# Side-chain swaps in a minibinder for a blue copper domain

An exposed β-strand offers backbone hydrogen bonds that almost any sequence could supply. A binder must line up with them while fitting its side chains among oily, polar and charged neighbors. Here a 94-residue minibinder faces that problem on a blue (type 1) copper domain-containing protein from a Solirubrobacterales bacterium. All the complexes are computer models, and every outcome is a prediction drawn from them, not a measurement.

Target sequence: MAGKDNVEVLAMFPSTLHVKTGTTVSFAMSPLTGETHTATFGPAGYLKPLADSFNGPIPSPTAIYPSSPPGTPLTLNPASHGNGFANTGALDEDVTTPLPPGAKITFTKPGTYHYQCLIHPFMRGTVVVTG

Starting binder: GIIDLEINVDTKKLDKIFEKLGKNGIPKTEMSYYIPLDSPAGKELLKEFKKLLKKNKKAYREFLKAYDSDSDSDDDDVEININFGNVKFKFNFQ

The predicted pose of the binder on its target:
């Protein structure tokens, strides 16, 4: 029989997360979602053209790929990339895709770190790092 | 088909549903949830959305049409997107 009536809720859960300095946070696609997302940090002016590239014929590689090399842990503080930019890259829980279902970021300095999905720019979240 | 409805409504009752969905996994953020409409969370969400949509007669008629069409033996799937600020609800009626 065909699929079941459902609603997919596209949002960050929770929208604000409070952690201590040095904490590694897992950004994960929840089970059964059919969506692809990123968790991308940085100044709005830097992120906007990256997000806009998904509306064009060829999305930016900077928007699709993780901002750290494969196997290298992704850390984040205000000086990262020179402007606070960090990207998990595209994530998908569907095991038939080449995309990972999640990524981890270690926050190394106190601060308020805003992020968004680049594919769905309305999806926003915040990580508040203290101590 | 796809029906895209933009409804600019702020509601505190949906926040309760979101808290239940996102309660696990510190230090963790989960992205998107899939909710069967016949589940307890799905029923509660649908009830609240019907109340909210009644204030917008055009949106209410479109939602009810999609919701009730599953009894017509029509093989057309309907997707209704409802946008609230930084959250999107994708209702799939199959």
């Amino acid at each position: 029989m065909a699929g079941k009536d459902n609603v997919e809720v596209l949002a960050m859960f929770p929208s604000t997360l409070h952690v201590k300095t040095g904490t590694t946070v897992s950004f994960a696609m929840s089970p059964l979602t059919g969506e692809t997302h990123t968790a991308t940090f940085g100044p709005a002016g830097y992120l906007k053209p990256l997000a806009d590239s998904f509306n064009g014929p060829i999305p930016s590689p900077t928007a699709i790929y993780p901002s750290s090399p494969p196997g290298t842990p992704l850390t984040l503080n205000p000086a990262s990339h020179g402007n606070g930019f960090a990207n998990t890259g595209a994530l998908d829980e569907d095991v038939t895709t080449p995309l990972p279902p999640g990524a981890k970021i270690t926050f190394t300095k106190p601060g308020t770190y805003h992020y968004q999905c680049l594919i769905h720019p309305f999806m926003r979240g915040t990580v508040v790092v203290t101590g | 088909g796809i029906i895209d409805l933009e409804i600019n409504v702020d509601t505190k009752k949906l926040d309760k549903i979101f808290e239940k969905l996102g309660k696990n996994g510190i230090p963790k953020t989960e992205m998107s949830y899939y909710i069967p409409l016949d589940s307890p969370a799905g029923k509660e969400l649908l009830k609240e959305f019907k109340k909210l949509l009644k204030k917008n007669k055009k949106a209410y008629r479109e939602f009810l049409k999609a919701y009730d069409s599953d009894s017509d033996s029509d093989d057309d799937d309907v997707e209704i997107n409802i946008n609230f600020g930084n959250v999107k609800f994708k209702f799939n009626f199959q």

In the starting model, binder strand 2 pairs with target S26 and A28, while binder strands 3 and 5 flank the target strand from N6 to L10. Below, residues belong to the binder unless marked as the target's. Each variant is made from the incumbent, the best design so far.

## T to A at position 29, L to V at position 37

T29 in strand 2 rests against target M12 and F27, and loop residue L37 against target D5, N6 and V7. What happens when both shrink?

The pair is predicted to be neutral, so the starting design stays. A29 loses target M12 and V37 loses target V7, but both keep their backbone hydrogen bonds, which may matter more.

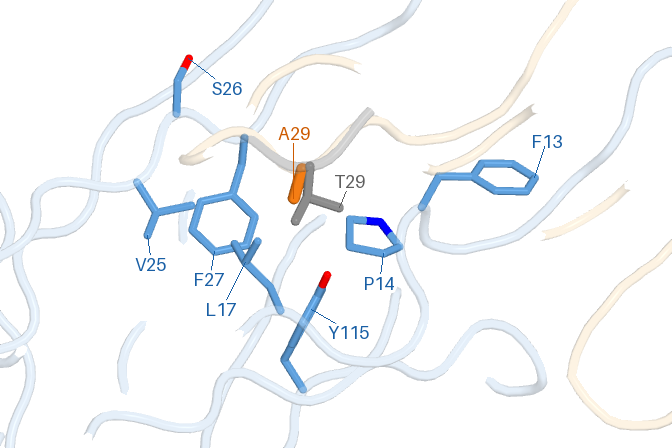
T to A at position 29 near target S26 and F27, with the old side chain gray, the new one orange and target residues blue. Throughout, dashed lines are the polar contacts of just the one model drawn; the description keeps to bonds found in a majority of the models.

## S to D at position 32, Y to E at position 34

Loop residue S32 hydrogen-bonds to target H37, while Y34 in strand 3 covers target N6, E8 and L32. How do two carboxylates fare here?

The calculation disfavors them. D32 gains contacts but lies near target E8 and E35, and E34 retains only target N6. Charge repulsion and lost packing are plausible causes, though neither swap is tested alone.

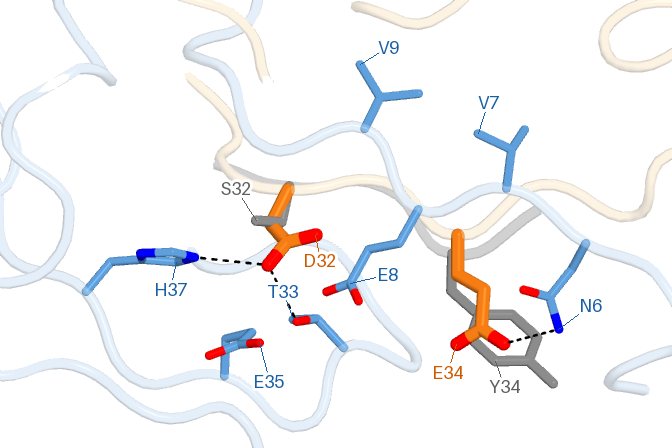
S to D at position 32 and Y to E at position 34, with target N6, E8, E35 and H37.

## D to S at position 70, F to I at position 91

Loop residue D70 sits near the like charge of target D5, and F91 in strand 5 touches target V7. Does removing the charge and the ring matter?

No appreciable change is predicted. I91 still reaches target V7, and S70 only grazes target D5, suggesting that the original repulsion costs little.

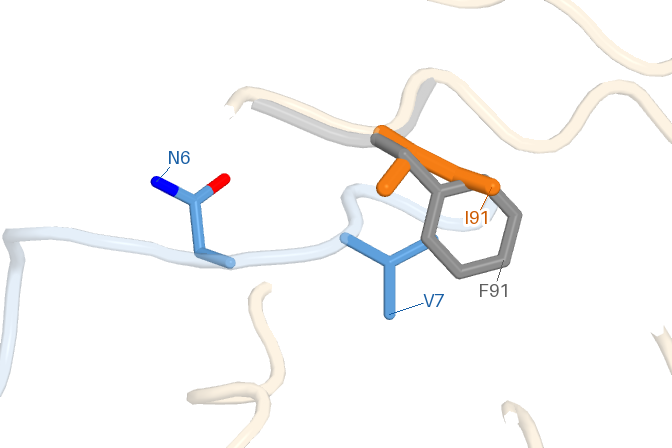
F to I at position 91, beside target N6 and V7.

## Y to I at position 33, P to G at position 36

In strand 3, Y33 meets target F13 and S30, whereas P36 has little target contact. What follows from replacing both rings?

The calculation rates this variant level with the incumbent. I33 keeps target F13 and the backbone bond to target V9, so an aromatic ring seems unnecessary here.

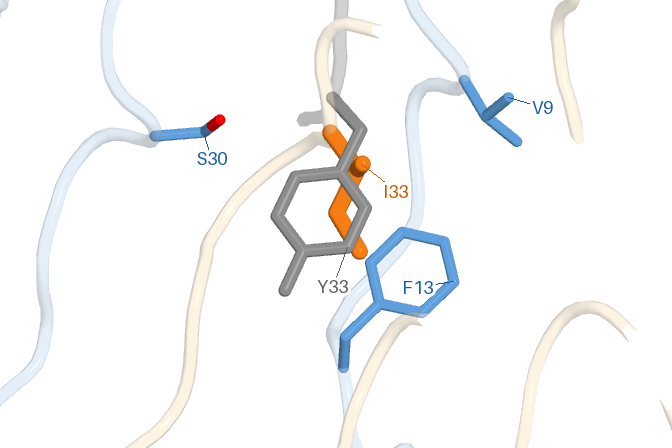
Y to I at position 33, with target V9, F13 and S30.

## E to I at position 30, Y to L at position 34

E30 in strand 2 leans on target S30, and Y34 hydrogen-bonds to target N6. What do two aliphatic replacements do?

Their predicted effect is neutral. I30 spreads across target A28, M29 and S30. L34 gives up that hydrogen bond but preserves tyrosine's packing partners, which may be enough.

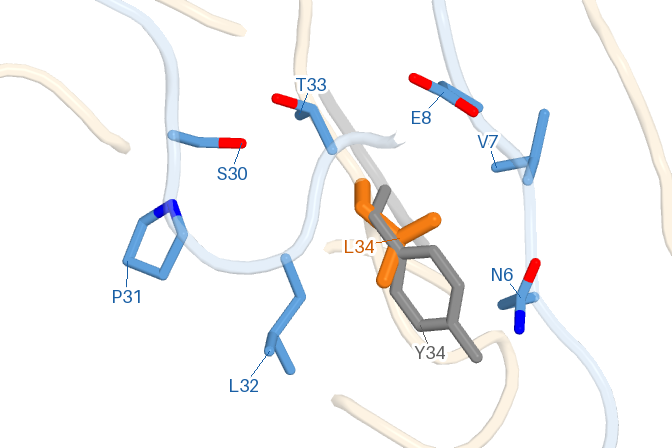
Y to L at position 34, among target N6, E8 and L32.

## M to Y at position 31, Y to N at position 33, V to A at position 87, K to R at position 90

M31 in strand 2 nestles among target M12, F27, A28, M29 and H37, and Y33 touches target F13. In strand 5, V87 meets target A11 and K90 forms a salt bridge with target E35. How does the complex respond to all four swaps?

They are predicted to destabilize it. Y31 retains only target M29 and loses both backbone bonds, while N33 leaves target F13. A87 keeps its contact and R90 adds a bridge to target E8, making disruption at position 31 the leading suspect.

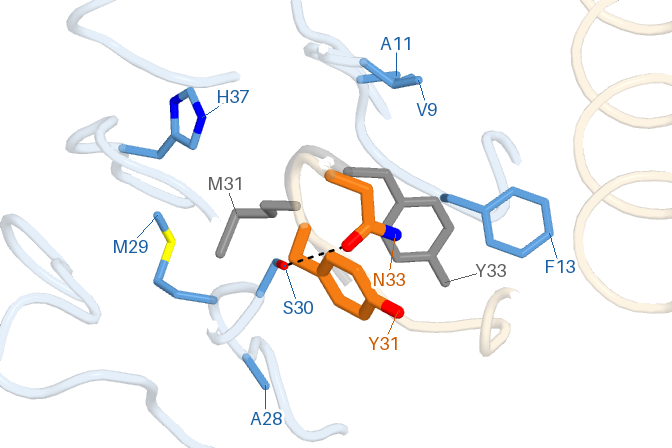
M to Y at position 31 and Y to N at position 33, with target F13, M29, S30 and H37.

## N to K at position 86, K to R at position 88

Loop residue N86 skims the target, while K88 in strand 5 lies against target L10 and F122. Do longer, basic side chains make a difference?

The prediction is essentially unchanged. R88 reproduces lysine's contacts, and K86 reaches target R124, where like charges may offset the added packing.

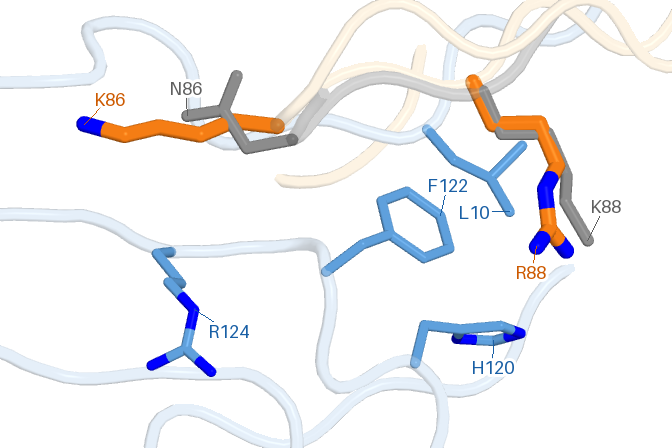
N to K at position 86 and K to R at position 88, near target L10, F122 and R124.

## K to H at position 28, F to W at position 89

K28 in strand 2 contacts target S26, and F89 in strand 5 covers target V7 and V9. What comes of histidine and tryptophan here?

The result is a predicted loss. H28 makes only glancing contact, and W89 keeps the same partners. The larger indole may crowd its neighbors, but the contacts do not settle the cause.

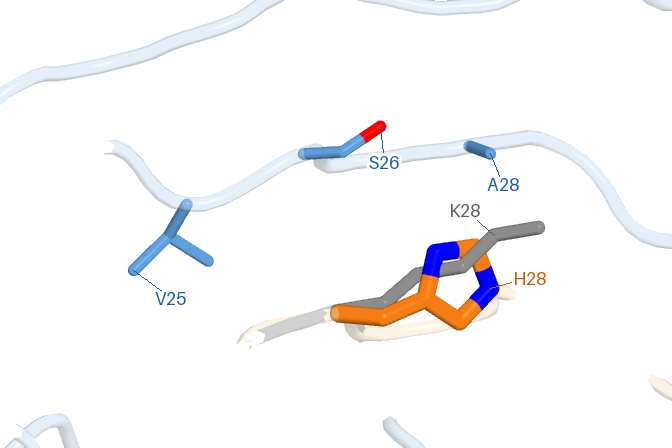
K to H at position 28, beside target V25, S26 and A28.

## E to K at position 30, I to A at position 35, L to F at position 37, K to F at position 90

E30 touches target S30, I35 in strand 3 shares target V7 with L37, and K90 pairs with target E35. Where does this combination land?

It is predicted to be strongly deleterious. K30 gains contacts and F37 keeps leucine's, but A35 no longer packs against target V7 and F90 cannot form the salt bridge. All four retain their backbone bonds, so the side-chain changes probably contribute.

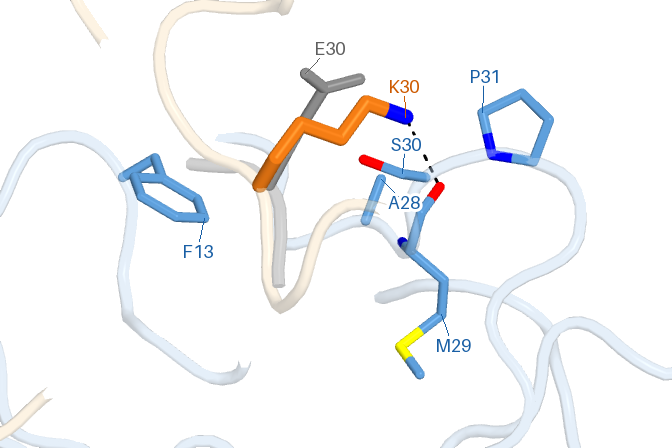
E to K at position 30, with target F13, A28, M29 and S30.

## E to P at position 30, Y to T at position 33, Y to K at position 34, V to I at position 87

E30 and Y33 both engage target F13, Y34 spans target N6, E8 and L32, and V87 meets target A11. What is the net effect of replacing them?

The calculation has no clear preference. P30 and T33 both touch target F13, T33 hydrogen-bonds to target S30, K34 bonds to the backbone of target L32, and I87 keeps target A11. These positions appear adaptable.

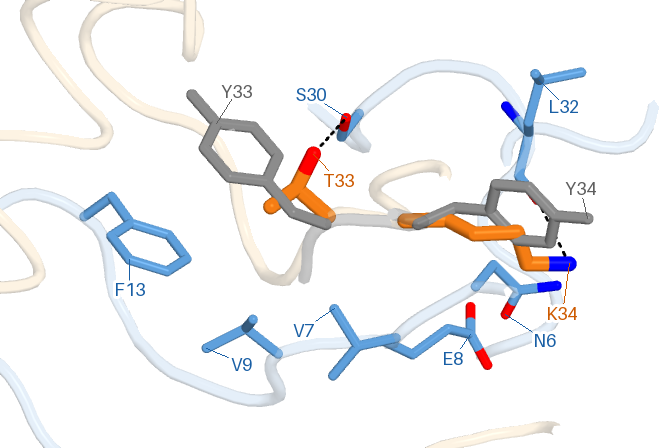
Y to T at position 33 and Y to K at position 34, with target N6, F13, S30 and L32.

## T to W at position 29, M to R at position 31

T29 and M31 both contact target M12 and F27 while pairing with the target backbone. How are an indole and a positive charge received?

The calculation disfavors the pair. W29 scarcely reaches the target, R31 touches only target A28, and the backbone bonds at positions 27, 29 and 31 disappear. Bulk and charge in this hydrophobic patch probably pry strand 2 away.

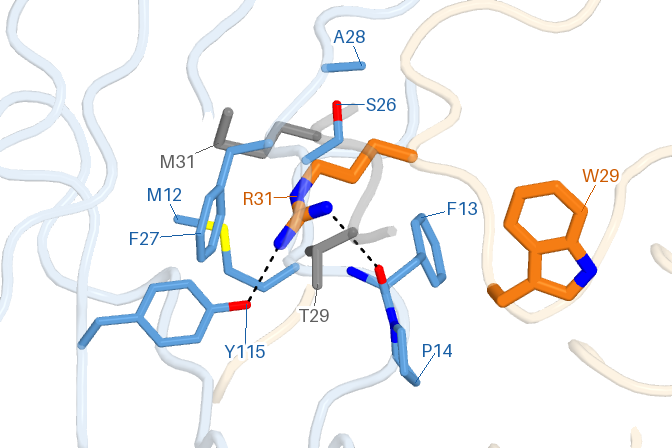
T to W at position 29 and M to R at position 31, near target M12, F27 and A28.

## I to Y at position 35, L to Y at position 37, K to S at position 88, N to I at position 92

I35 and L37 lie against target V7, K88 against target L10 and F122, and N92 in strand 5 hydrogen-bonds to target N6. What do these swaps yield?

They yield a predicted loss. Y35 shifts to target V9, Y37 adds a hydrogen bond, S88 stops packing against target L10, and I92 loses even its backbone bond. Poorer fit along the target strand is a reasonable inference, with no single swap isolated.

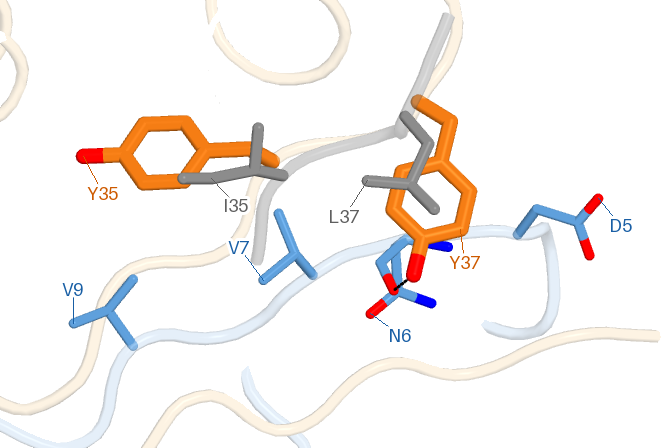
I to Y at position 35 and L to Y at position 37, along target D5, N6, V7 and V9.

## E to L at position 30, F to R at position 91

E30 rests on target S30 and F91 on target V7. What happens when one charge is removed and another introduced?

The variant is predicted to be deleterious, even though R91 forms a salt bridge with target D5. L30 keeps only its backbone bond. Since position 30 has tolerated isoleucine and proline, a charge beside hydrophobic target V7 is the likelier problem.

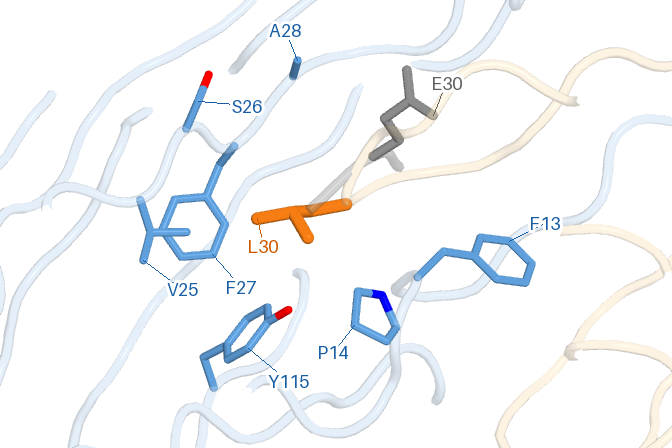
E to L at position 30, with target F13, P14 and A28.

## T to V at position 29, Y to K at position 34, N to L at position 92, Q to N at position 94

T29 touches target M12 and F27, Y34 and N92 hydrogen-bond to target N6, and terminal Q94 meets target G3 through D5. Does changing all four shift the balance?

The set is predicted to be neutral. V29 adds target L17, and N94 holds target K4 and D5. Both side-chain bonds to target N6 vanish and seem dispensable, while L92 preserves its backbone pairing.

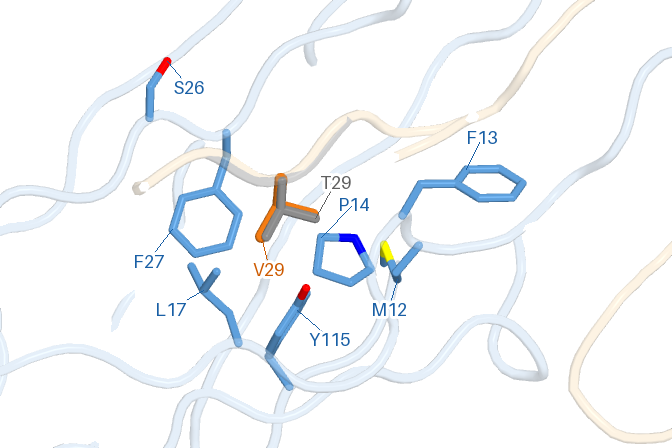
T to V at position 29, among target M12, L17 and F27.

## S to D at position 32, N to R at position 83

S32 hydrogen-bonds to target A11, S30 and H37, while N83 in strand 4 has no lasting target contact. What does charging both positions do?

It brings a predicted gain, and this variant becomes the incumbent. D32 fits against target L10, T33 and H37 despite nearby target E8. R83 reaches target F122, and K90 adds a bridge to target E8. Either swap could be responsible, but the earlier loss with D32 now seems tied to its acidic companion, E34.

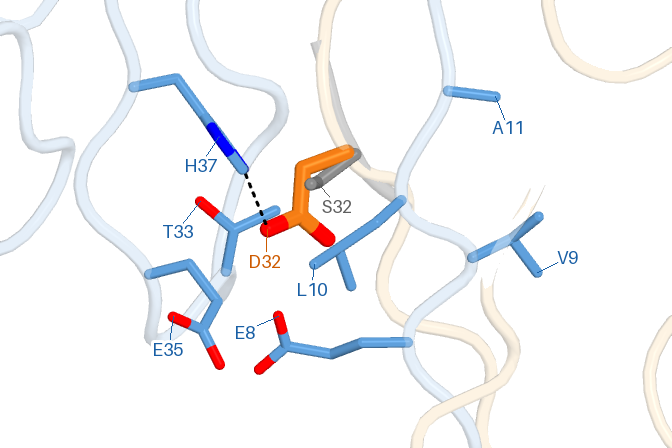
S to D at position 32, with target E8, L10, T33 and H37.

## D to S at position 38, L to Y at position 45, F to A at position 91, Q to D at position 94

In the new incumbent, loop residue D38 forms a salt bridge with target K4, and L45 in helix 2 just brushes the target. F91 contacts target V7, and Q94 target G3 and K4. How do the replacements compare?

They are predicted to destabilize the complex greatly. S38 loses the bridge, D94 keeps only a backbone bond, and Y45 finds no consistent target partner. A91 still touches target V7, but shrinking it while enlarging position 45 may disturb the binder's own packing.

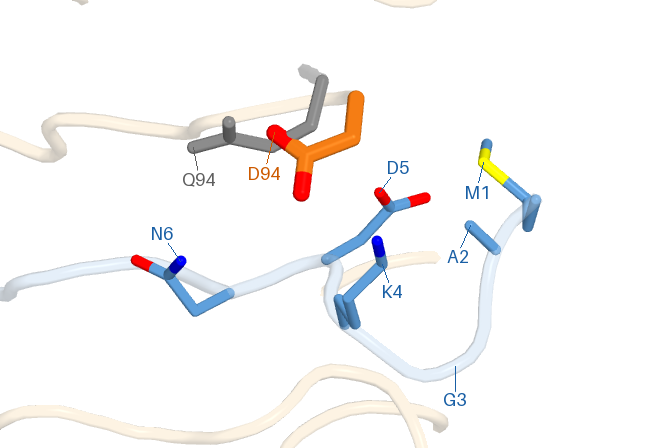
Q to D at position 94, beside target G3, K4 and D5.

## P to D at position 27, K to L at position 88

Loop residue P27 lies on target T23 and V25, and K88 on target L10 and F122. What changes with aspartate and leucine?

Little changes in the prediction, and neither swap is kept. D27 loses target V25, while L88 matches lysine's contacts. The bridge from D38 to target K4 also goes, so its absence alone is unlikely to explain the preceding large loss.

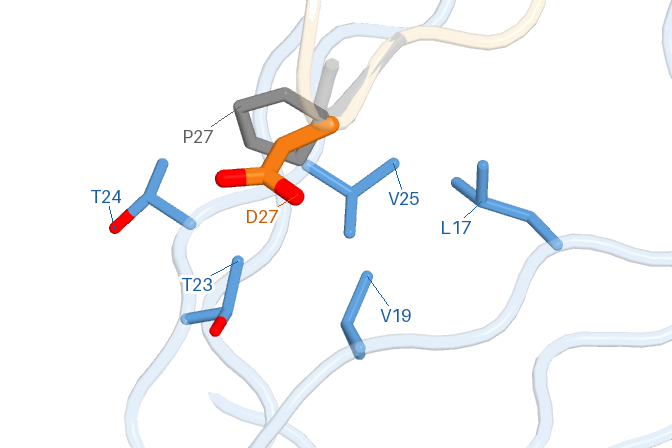
P to D at position 27, near target T23 and V25.

## P to D at position 27, Y to I at position 34

P27 contacts target T23 and V25, and Y34 now covers target N6, E8, L32 and T33. How does aspartate fare alongside isoleucine?

This pair is also predicted to be neutral. D27 keeps the backbone bond to target S26, and I34 retains all four partners, apparently standing in for the ring.

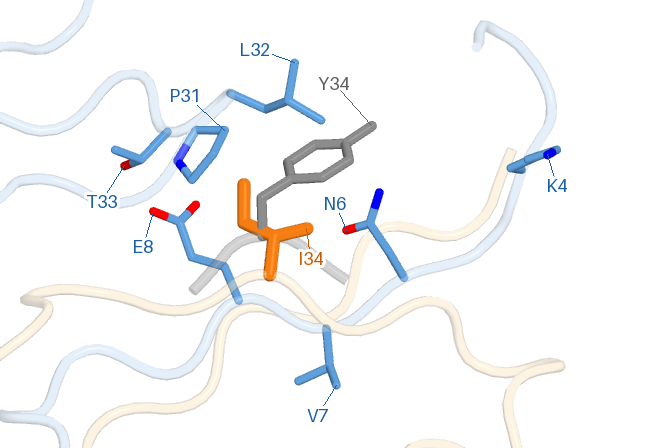
Y to I at position 34, with target N6, E8, L32 and T33.

## K to Y at position 28, Y to T at position 33, P to D at position 36, K to L at position 88

K28 touches target S26, Y33 target F13 and S30, and K88 target L10 and F122, while P36 hardly engages. What is the combined result?

The calculation favors this variant, and all four swaps are kept. Y28 moves onto target A28, T33 retains target F13, L88 keeps both partners, and D36 stays peripheral. A backbone bond to target S30 passes from M31 to D32. T33 and L88 have each appeared in neutral variants, which hints at Y28, D36 or a joint effect.

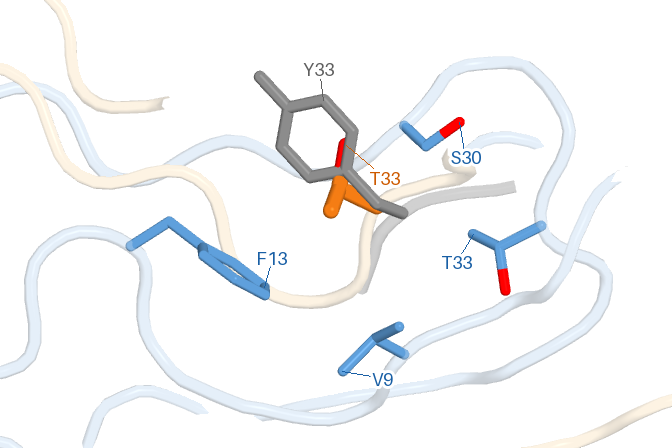
Y to T at position 33, with target V9, F13 and S30.

## The resulting design and the target's preferences

This last incumbent is the best design overall, with a large predicted gain over the start and a confidently modeled interface. It carries D32 and R83 from one variant, and Y28, T33, D36 and L88 from another.

Final binder: GIIDLEINVDTKKLDKIFEKLGKNGIPYTEMDTYIDLDSPAGKELLKEFKKLLKKNKKAYREFLKAYDSDSDSDDDDVEINIRFGNVLFKFNFQ

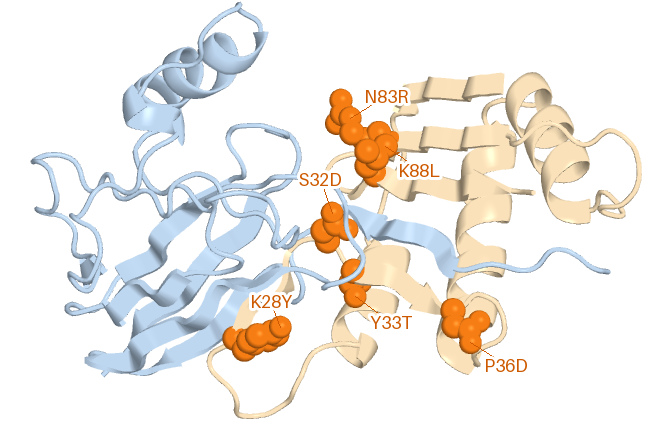
The final complex, with the target pale blue, the binder pale orange and side chains that differ from the start as orange spheres.

The predictions favor a binder that preserves backbone pairing through positions 27, 29 to 33, 35, 37, 88 and 90. Because swaps come in groups, side-chain preferences remain inferences. The patch around target M12 suits a small residue at 29 and methionine at 31. Target V7 and V9 suit hydrophobic partners such as I35, L37, F89 and either F or I at 91, while K90 complements target E35. D32 by target H37 is favored together with R83 by target F122. Positions 30, 33, 34 and 88 accept varied side chains.

The calculations argue against large rings or charge at 29 and 31, acids at both 32 and 34, and combinations that put alanine or arginine at 91, sharply resize 35 or remove the positive charge at 90.